Biochemist: What stands out at this site is a single aspartate in a loop of the target, a DUF327 family protein from Alteribacter. Three side chains of the starting antibody Fv reach it: an arginine, a histidine and a lysine, all heavy-chain. Here are the sequences, with each chain numbered straight through from its first residue.

Target: MDMIKAAGKPHTEPRTIHIKARRSGTAFQDMLQKDQEKHSRDRFDAMLLKMEDQAGRLARSGTARDLQDYKNLVADFLKTAVAFTLKREESRSGHRSGAEKVHQLVRKTDKELAALTEEVLTDQKGLSVMRRTGVIKGLLVNVYT

Starting antibody: VH: EVQLQQSGPELVKPGASVKMSCKASGYTFTSYRMHWVKQKPGQGLEWIGYINPDSGGTKYNEKFKGKATLTSDKSSSTAYMELSSLTSEDSAVYYCARIKSHSYWGQGTLVTVSA VL: DIVMTQSPATLSVTPGDRVSLSCRASQSIGKYLHWYRQKSHESPRLLIKYAKTLASGIPSRFSGSGSGSDFTLSINSVEPEDVGVYYCQNLLELPFTFGSGTKLEIK

The two are predicted to dock like this:
């Protein structure tokens, strides 16, 4: 009658807990962690989808407004990804390997955004813009996959 | 060294169409959009639209949809604008231009619509 | 469409005067505004790009300021060759509308 007792604060069908509560608690923690990871992945996927839609608009229009909107979506993604990555790495390591990865991601993405900006401000053709936004997407996808 | 050379003046009757050209030199024609701008005598500038010479894709100011048609020929590095169903309101100088950070303008094509 | 409003419509000055030309956008366009000068019987010439960057080959007596909705082109000492019509242009979004122009004359 033990094992499932961690589930027993609300009365569920099974009833017991300790060594198995520790294992039930561990299984519960594993399930919560997996659900949190899926939720985070789904969020990043949704942000990338919005970013792709905006990239298409920018390539067709060539406008500074569409460029600004695209850059804002990239910035939002980076903030979310940085916070997610640093929080995980901070809980595991005293050495800042996650901070280095984040720093490189931000530097590479900023370099590509600067190049994208130059293409838009010099009125480059839409195909050049689509290629550049594809490179940026590739950098960002690697963060959470 | 960048030059945009436009075709000569046009005198046309109401209801007709006219097609003017803009020949580009001194840069890679297919790398940049080409814009068109209208200026009625003694008046300001109106943006008509642009063409992407590589793909043929265009964007128009809503005012000029159905009036102006933009095309280009990569092999001759030439952009074209055709104006249809001409009225006296279409009498103007028409410029082709590269705009934004790199600004280059053609000399203009005068179109006069006269009965 | 973003409406660009220029004032004054005409400005008569004496060589050496400092002048300021105003351009207002009907909504914020950030820094995405160009200034042109068009001399009689010529094509427009870019003077200031993106509100305040001097275009290549333009004398330093020209300067641009402002952001958002209110922009100013300044000439710190007008020369006779500065006669012409000055236009601002929205570059934030399509259509890339121009202002109605300010005509600069010498007295």
């Amino acid at each position: 009658m033990d094992m499932i007792k961690a589930a027993g604060k609300p009365h569920t069908e099974p009833r017991t807990i300790h060594i198995k509560a520790r294992r039930s608690g561990t299984a519960f923690q594993d399930m919560l962690q997996k659900d949190q990871e899926k939720h985070s992945r789904d969020r990043f996927d949704a942000m990338l989808l919005k970013m792709e839609d905006q990239a298409g608009r920018l390539a067709r229009s060539g406008t500074a407004r569409d460029l600004q909107d695209y850059k804002n979506l990239v910035a939002d993604f980076l903030k979310t990804a940085v916070a997610f990555t640093l929080k995980r790495e901070e809980s595991r390591s005293g050495h800042r390997s996650g901070a280095e990865k984040v720093h490189q991601l931000v530097r590479k993405t900023d370099k590509e955004l600067a190049a994208l900006t130059e293409e838009v401000l010099t009125d480059q053709k839409g195909l050049s813009v689509m290629r550049r936004t594809g490179v940026i997407k590739g950098l960002l996808v690697n963060v959470y996959t | 060294e960048v030059q945009l050379q436009q075709s000569g003046p046009e005198l046309v009757k109401p209801g007709a169409s006219v097609k003017m050209s803009c020949k580009a030199s001194g840069y890679t024609f297919t790398s940049y959009r080409m814009h068109w701008v209208k200026q009625k005598p003694g008046q300001g500038l109106e943006w008509i639209g642009y063409i992407n010479p590589d793909s043929g894709g265009t964007k128009y100011n809503e005012k000029f949809k159905g009036k102006a048609t933009l095309t280009s020929d990569k092999s001759s590095s030439t952009a074209y604008m055709e104006l249809s169903s001409l009225t006296s309101e279409d009498s103007a100088v028409y410029y082709c231009a590269r705009i934004k950070s790199h600004s280059y303008w053609g000399q203009g094509t005068l179109v006069t619509v006269s009965a | 469409d973003i409406v660009m409003t220029q004032s004054p419509a005409t400005l008569s000055v004496t060589p050496g005067d400092r002048v300021s030309l105003s351009c207002r956008a009907s909504q914020s366009i950030g820094k995405y505004l160009h200034w042109y000068r068009q001399k009689s019987h010529e094509s427009p010439r870019l003077l200031i790009k993106y509100a305040k960057t001097l275009a290549s080959g333009i004398p330093s007596r020209f300067s641009g300021s402002g952001s958002g909705s209110d922009f100013t082109l300044s000439i710190n000492s007008v020369e006779p060759e500065d006669v012409g019509v000055y236009y601002c242009q929205n570059l934030l979004e399509l259509p890339f509308t121009f202002g109605s122009g300010t005509k600069l004359e010498i007295k």

Structural biologist: That aspartate is Asp123. Heavy-chain Arg33 and Lys100 form salt bridges with it, and His35 hydrogen-bonds to it. Nearby, heavy-chain Asp54 pairs with target Lys125. The light chain covers the neighboring stretch, target Thr63 to Arg65, with its Glu93 in a salt bridge to Arg65. Keep in mind that no measured affinities stand behind any of this: the structures and the binding calls are both computed.

Biochemist: The first step makes two swaps. Heavy-chain serine 101 to alanine is in CDR-H3, where Ser101 hydrogen-bonds to target Leu121 through both its backbone and its side chain, and also touches Thr122. Light-chain tyrosine 32 to arginine is in CDR-L1, where Tyr32 rests against target Ala64. What happens to the pair?

Structural biologist: It is a far poorer predicted binder, so the starting design remains the current lead. Ala101 keeps the backbone hydrogen bond and the Thr122 contact but loses the side-chain hydrogen bond, since alanine has no hydroxyl. Arg32 still touches Ala64. The loss at 101 may contribute, but the two swaps can't be separated here.

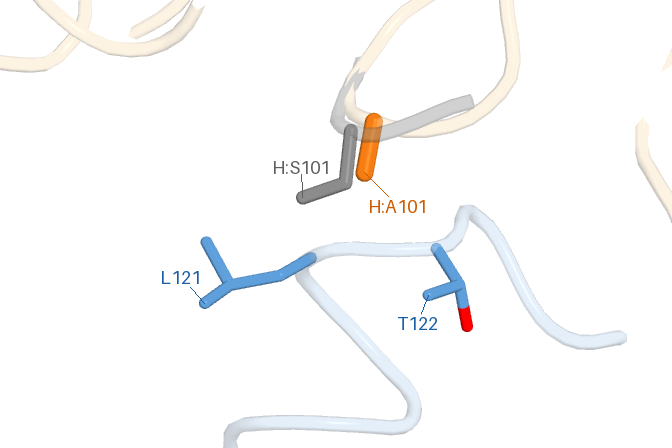
Heavy-chain serine 101 to alanine, with the old side chain in gray, the new one in orange, and target Leu121 and Thr122 in blue. In every panel, a dashed line is a polar contact in that particular model; only those that persist from model to model count as bonds in the text.

Biochemist: Next, light-chain glutamine 27 to lysine, alone, in CDR-L1. Gln27 hydrogen-bonds to target Arg65. Does a positive charge belong there?

Structural biologist: The prediction puts it level with the current lead, which is kept. The hydrogen bond goes, and Lys27 sits near Arg65, positive beside positive. That ought to be unfavorable, yet no penalty shows, so the contacts don't explain the result. Perhaps this edge of the interface carries little weight.

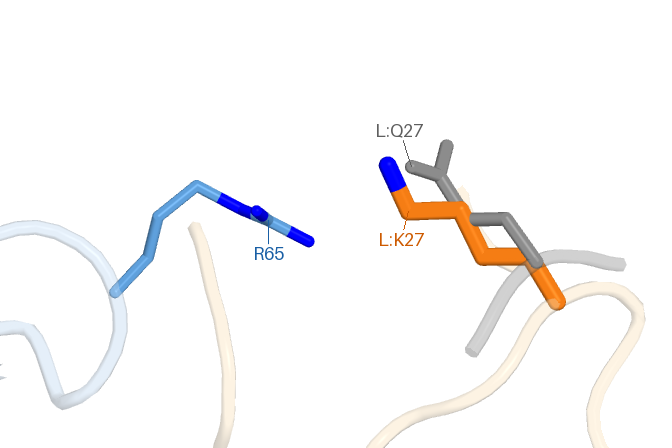
Light-chain glutamine 27 to lysine, beside target Arg65.

Biochemist: Now two charged residues become neutral. Heavy-chain arginine 33 to isoleucine, in CDR-H1, replaces the residue that salt-bridges Asp123 and also hydrogen-bonds to the target backbone at Ala59 and Gln124. Light-chain glutamate 93 to glutamine, in CDR-L3, replaces the partner of target Arg65.

Structural biologist: This one falls far behind in the prediction, and the lead stands. Neither new side chain can be placed reliably, so there are no new contacts to describe. Isoleucine and glutamine carry no charge, so both salt bridges are presumably lost, though the step doesn't show which loss matters more.

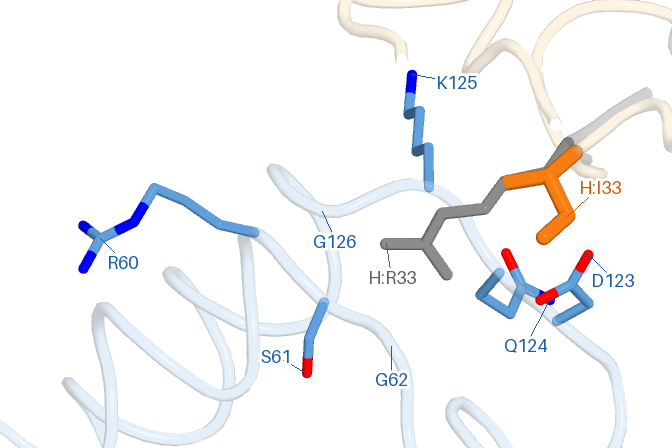
Heavy-chain arginine 33 to isoleucine, laid onto the earlier design's pose, with target Asp123, Gln124, Lys125 and neighboring residues.

Biochemist: Light-chain leucine 92 to isoleucine, in CDR-L3, is a subtler swap. Leu92 bonds backbone to backbone with target Ala64 and Arg65, and its side chain lies against both. Does the branching matter?

Structural biologist: Not by this prediction: the variant and the current lead come out even, and the lead is retained. Ile92 keeps every one of those contacts, and light-chain Tyr32 also comes to touch target Leu121. The two side chains are similar in size and equally greasy, which probably explains the tie.

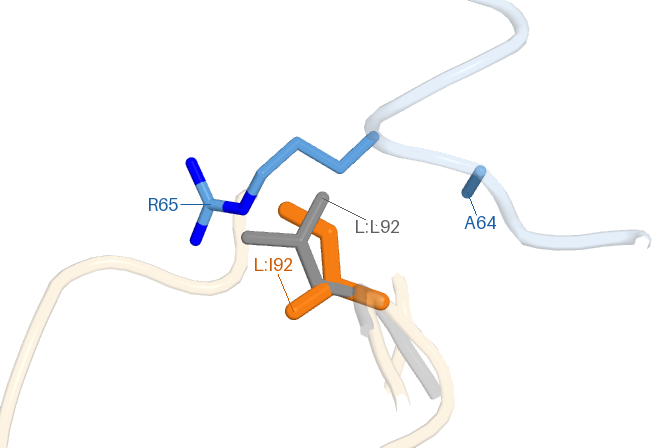
Light-chain leucine 92 to isoleucine, with target Ala64 and Arg65.

Biochemist: Over to CDR-H2, and heavy-chain aspartate 54 to tyrosine. Asp54 makes a salt bridge with target Lys125. Could an aromatic ring do the job instead?

Structural biologist: The tyrosine version is a poorer predicted binder, and the lead holds its place. Tyr54 still lies against Lys125, but the salt bridge is gone. The likely reason is charge: a neutral ring can't pair with a lysine as an acid does.

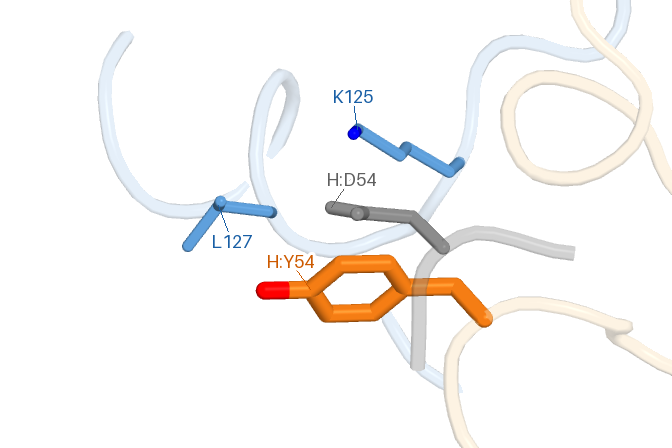
Heavy-chain aspartate 54 to tyrosine, with target Lys125 and Leu127.

Biochemist: Another pair. Heavy-chain serine 101 to glutamine changes the residue that hydrogen-bonds to Leu121, this time to something larger. Light-chain leucine 92 to glycine strips the side chain from the position that lies along Ala64 and Arg65.

Structural biologist: The pair ranks far behind the current lead, which carries on unchanged. Neither new residue has a dependable position in the model. Glutamine is bulkier than serine and glycine offers no side chain at all, so either could be disruptive; the step can't say which is.

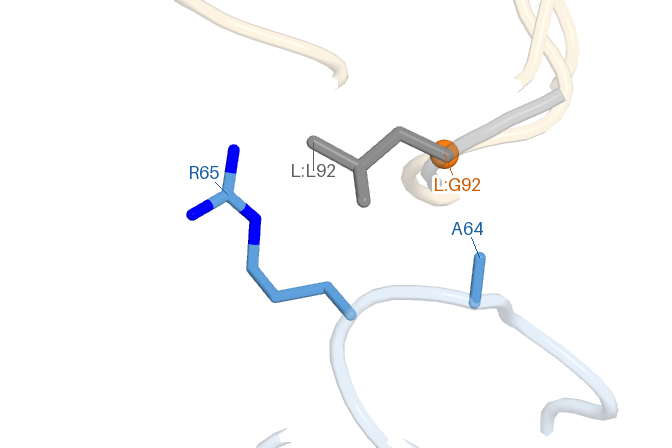
Light-chain leucine 92 to glycine, with target Ala64 and Arg65.

Biochemist: Heavy-chain aspartate 54 to tyrosine returns, now joined by light-chain alanine 55 to glutamate in CDR-L2. Asp54 has its salt bridge to Lys125, while Ala55 has no lasting contact with the target. Does the added acid change the picture?

Structural biologist: The combination comes out behind in the prediction, as the tyrosine did alone, and the lead is kept. Here Tyr54 only grazes target Leu127, and Glu55 finds no stable partner. Losing the charge pair with Lys125 again fits the drop, and nothing suggests that Glu55 makes up for it.

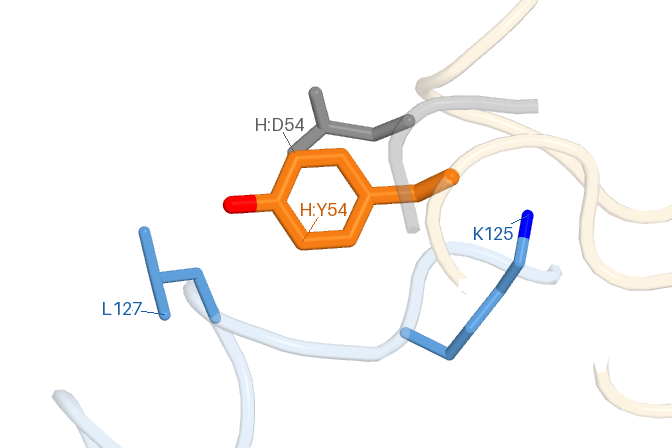
Heavy-chain aspartate 54 to tyrosine, from the step that also changes light-chain Ala55, with target Lys125 and Leu127.

Biochemist: Two heavy-chain swaps next. Serine 31 to aspartate is in CDR-H1, where Ser31 makes a backbone-to-backbone hydrogen bond with Lys125. Isoleucine 99 to leucine is in CDR-H3, where Ile99 has only a faint contact with Asp123.

Structural biologist: Together they make a better predicted binder, and both are carried forward in a new current lead. Asp31 keeps the backbone bond and adds a salt bridge to Lys125, while Leu99 touches Asp123 as lightly as Ile99 did. An acid facing a lysine is the plausible source of the gain, although the swaps were not tried apart.

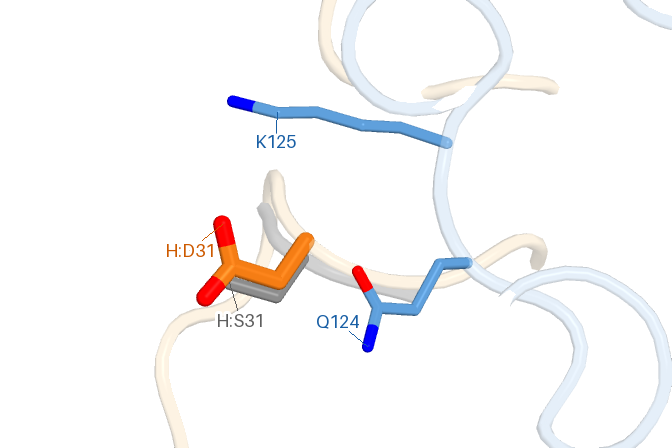
Heavy-chain serine 31 to aspartate, with target Gln124 and Lys125.

Biochemist: From that lead, heavy-chain lysine 100 to tyrosine, in CDR-H3. Lys100 salt-bridges Asp123, hydrogen-bonds to the target backbone at Gly62 and Val120, and touches Leu121. Can tyrosine stand in?

Structural biologist: Only in part. The variant is a poorer predicted binder, and the lead stays put. Tyr100 keeps the hydrogen bond to the Gly62 backbone and still meets Asp123, but the salt bridge and the Val120 bond are lost, as is heavy-chain Lys59's contact with target Arg60. Tyrosine's lack of positive charge beside an aspartate is the likeliest cause.

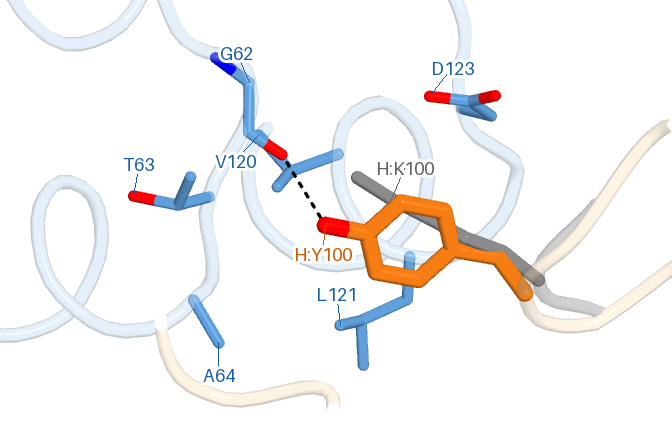
Heavy-chain lysine 100 to tyrosine, with target Gly62, Val120, Leu121, Asp123 and nearby residues.

Biochemist: Position 33 again: heavy-chain arginine 33 to asparagine, which is polar but uncharged, along with light-chain tyrosine 32 to methionine. Arg33 has its salt bridge and backbone bonds; Tyr32 now touches both Ala64 and Leu121.

Structural biologist: The prediction drops a long way, so neither swap is adopted. Asn33 still hydrogen-bonds to Asp123 but forms no salt bridge, Met32 keeps only Ala64, and the Asp31 salt bridge to Lys125 disappears as well. The missing charge at 33 is a reasonable suspect, with the light-chain swap still a possible contributor.

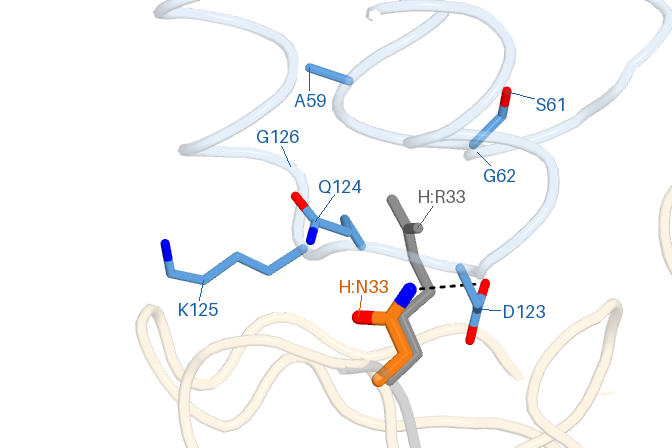
Heavy-chain arginine 33 to asparagine, with target Asp123, Gln124, Lys125 and surrounding residues.

Biochemist: Light-chain phenylalanine 96 to tyrosine, in CDR-L3, comes by itself. Phe96 sits against target Thr63, and the swap adds just a hydroxyl.

Structural biologist: It comes out ahead in the prediction, and Tyr96 joins the current lead. The listed contact is the same as before, with the ring against Thr63. The hydroxyl may suit these polar surroundings, but no new hydrogen bond appears, so the contacts leave the gain unexplained.

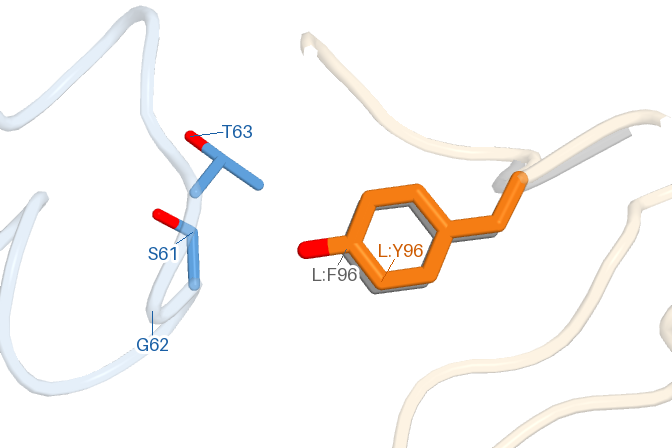
Light-chain phenylalanine 96 to tyrosine, with target Ser61, Gly62 and Thr63.

Biochemist: Heavy-chain asparagine 52 to aspartate, in CDR-H2. Asn52 does little more than brush target Arg60. What does a negative charge do here?

Structural biologist: It gives a better predicted binder, and Asp52 is carried forward. The new side chain lies against Lys125 and hydrogen-bonds to the backbone of target Gly126, and the neighboring Asp54 now shows its salt bridge with Lys125. Extra negative charge near that lysine probably helps.

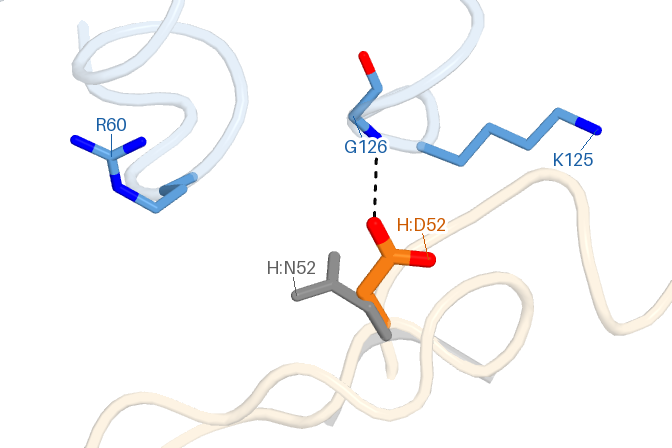
Heavy-chain asparagine 52 to aspartate, with target Arg60, Lys125 and Gly126.

Biochemist: Now heavy-chain lysine 100 to glycine, which removes the whole side chain that bridges to Asp123, paired with light-chain leucine 92 to phenylalanine, where Leu92 lies along Ala64 and Arg65.

Structural biologist: The two designs are neck and neck in the prediction, and the lead is kept. Gly100 just grazes Leu121, while Phe92 preserves all of Leu92's contacts. Given how much Lys100 was doing, the contacts don't account for the tie. Phe92 might compensate, but neither swap was tested alone in this lead.

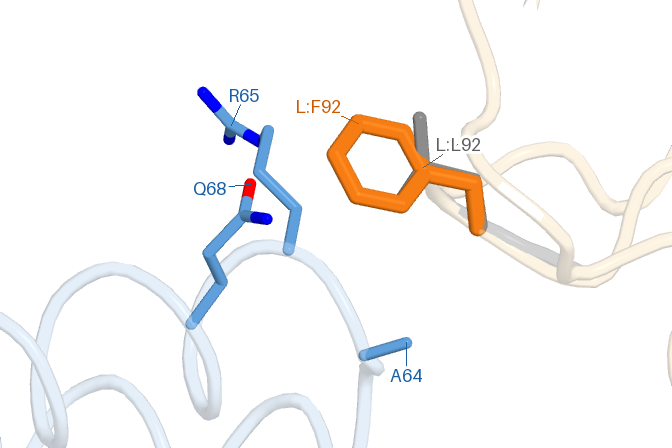
Light-chain leucine 92 to phenylalanine, with target Ala64, Arg65 and Gln68.

Biochemist: Two more in the heavy chain. Aspartate 31 to glutamine gives up the salt bridge to Lys125, and lysine 59 to aspartate, in CDR-H2, reverses a charge that lightly touches Arg60 and Ser61.

Structural biologist: No real difference is predicted, and the lead keeps both of its residues. Gln31 holds the backbone bond to Lys125 and adds hydrogen bonds to target Gln124 and Ser128, whereas Asp59 has no settled contact. Arg33 trades its salt bridge with Asp123 for bonds to the backbone of Arg60 and Ser61. Gln31's new polar contacts may offset the lost charge pairs.

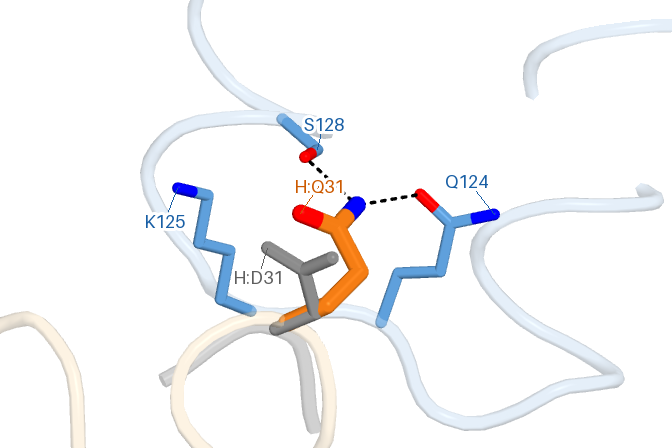
Heavy-chain aspartate 31 to glutamine, with target Gln124, Lys125 and Ser128.

Biochemist: And light-chain leucine 92 to valine, a slightly shorter side chain at the spot along Ala64 and Arg65?

Structural biologist: Again a tie in the prediction, so Leu92 stays. Val92 keeps both backbone bonds and its contact with Arg65 but no longer presses on Ala64, while light-chain Ser28 gains a backbone hydrogen bond to Arg65. A small greasy side chain seems to be enough here.

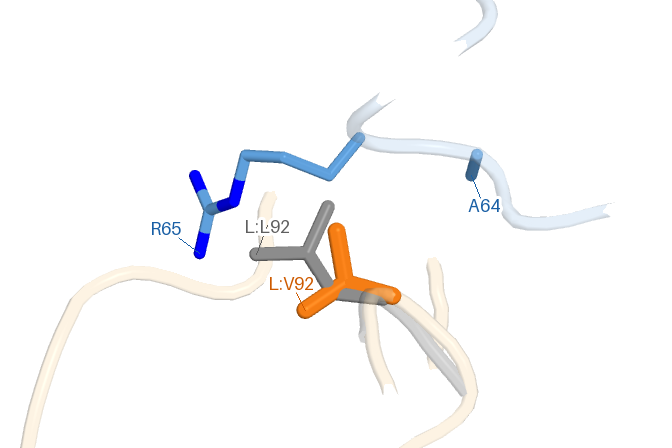
Light-chain leucine 92 to valine, with target Ala64 and Arg65.

Biochemist: So which design finishes on top?

Structural biologist: The one carrying heavy-chain Asp31, Leu99 and Asp52 with light-chain Tyr96. It is a far better predicted binder than the starting antibody.

Final antibody: VH: EVQLQQSGPELVKPGASVKMSCKASGYTFTDYRMHWVKQKPGQGLEWIGYIDPDSGGTKYNEKFKGKATLTSDKSSSTAYMELSSLTSEDSAVYYCARLKSHSYWGQGTLVTVSA VL: DIVMTQSPATLSVTPGDRVSLSCRASQSIGKYLHWYRQKSHESPRLLIKYAKTLASGIPSRFSGSGSGSDFTLSINSVEPEDVGVYYCQNLLELPYTFGSGTKLEIK

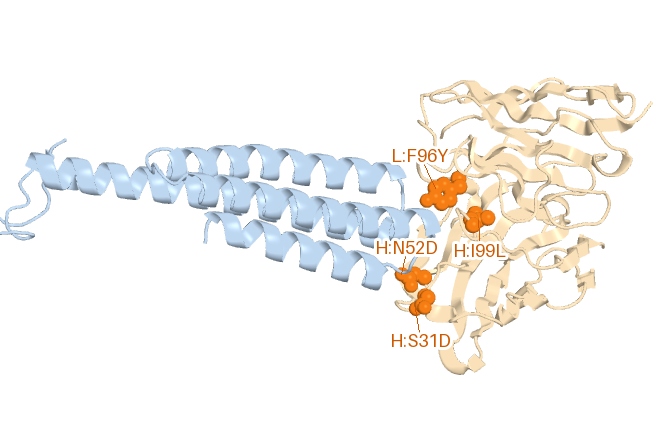
The whole final complex, target in pale blue and antibody in pale orange, with the side chains that differ from the start shown as orange spheres.

Biochemist: What, then, does this target want from a binder?

Structural biologist: The predictions favor opposite charges at two target residues. Around Lys125 they favor acids from the heavy chain: Asp54, where tyrosine ranks behind both times, and Asp52, a gain on its own. Asp31 arrived with Leu99, and glutamine there ties when Lys59 also changes, so an acid at 31 looks helpful rather than essential.

Biochemist: And at Asp123?

Structural biologist: They favor a positive charge at heavy-chain 33. Isoleucine and asparagine both fall far behind, though each came with a light-chain swap. Lys100 is less clear: tyrosine is worse, yet glycine ties alongside Phe92. At heavy-chain 101, keeping the small, polar serine is the cautious choice, since alanine and glutamine each appear in much weaker pairs.

Biochemist: And the light chain?

Structural biologist: Position 92 accepts leucine, isoleucine or valine, and phenylalanine in its one paired trial; glycine is best avoided, with the caveat that it was tried only beside Gln101. Tyrosine is favored at 96, against Thr63. Glu93 matches Arg65 in charge and Tyr32 touches Ala64 and Leu121, so keeping both is prudent, but neither was tested alone. Position 27 seems tolerant.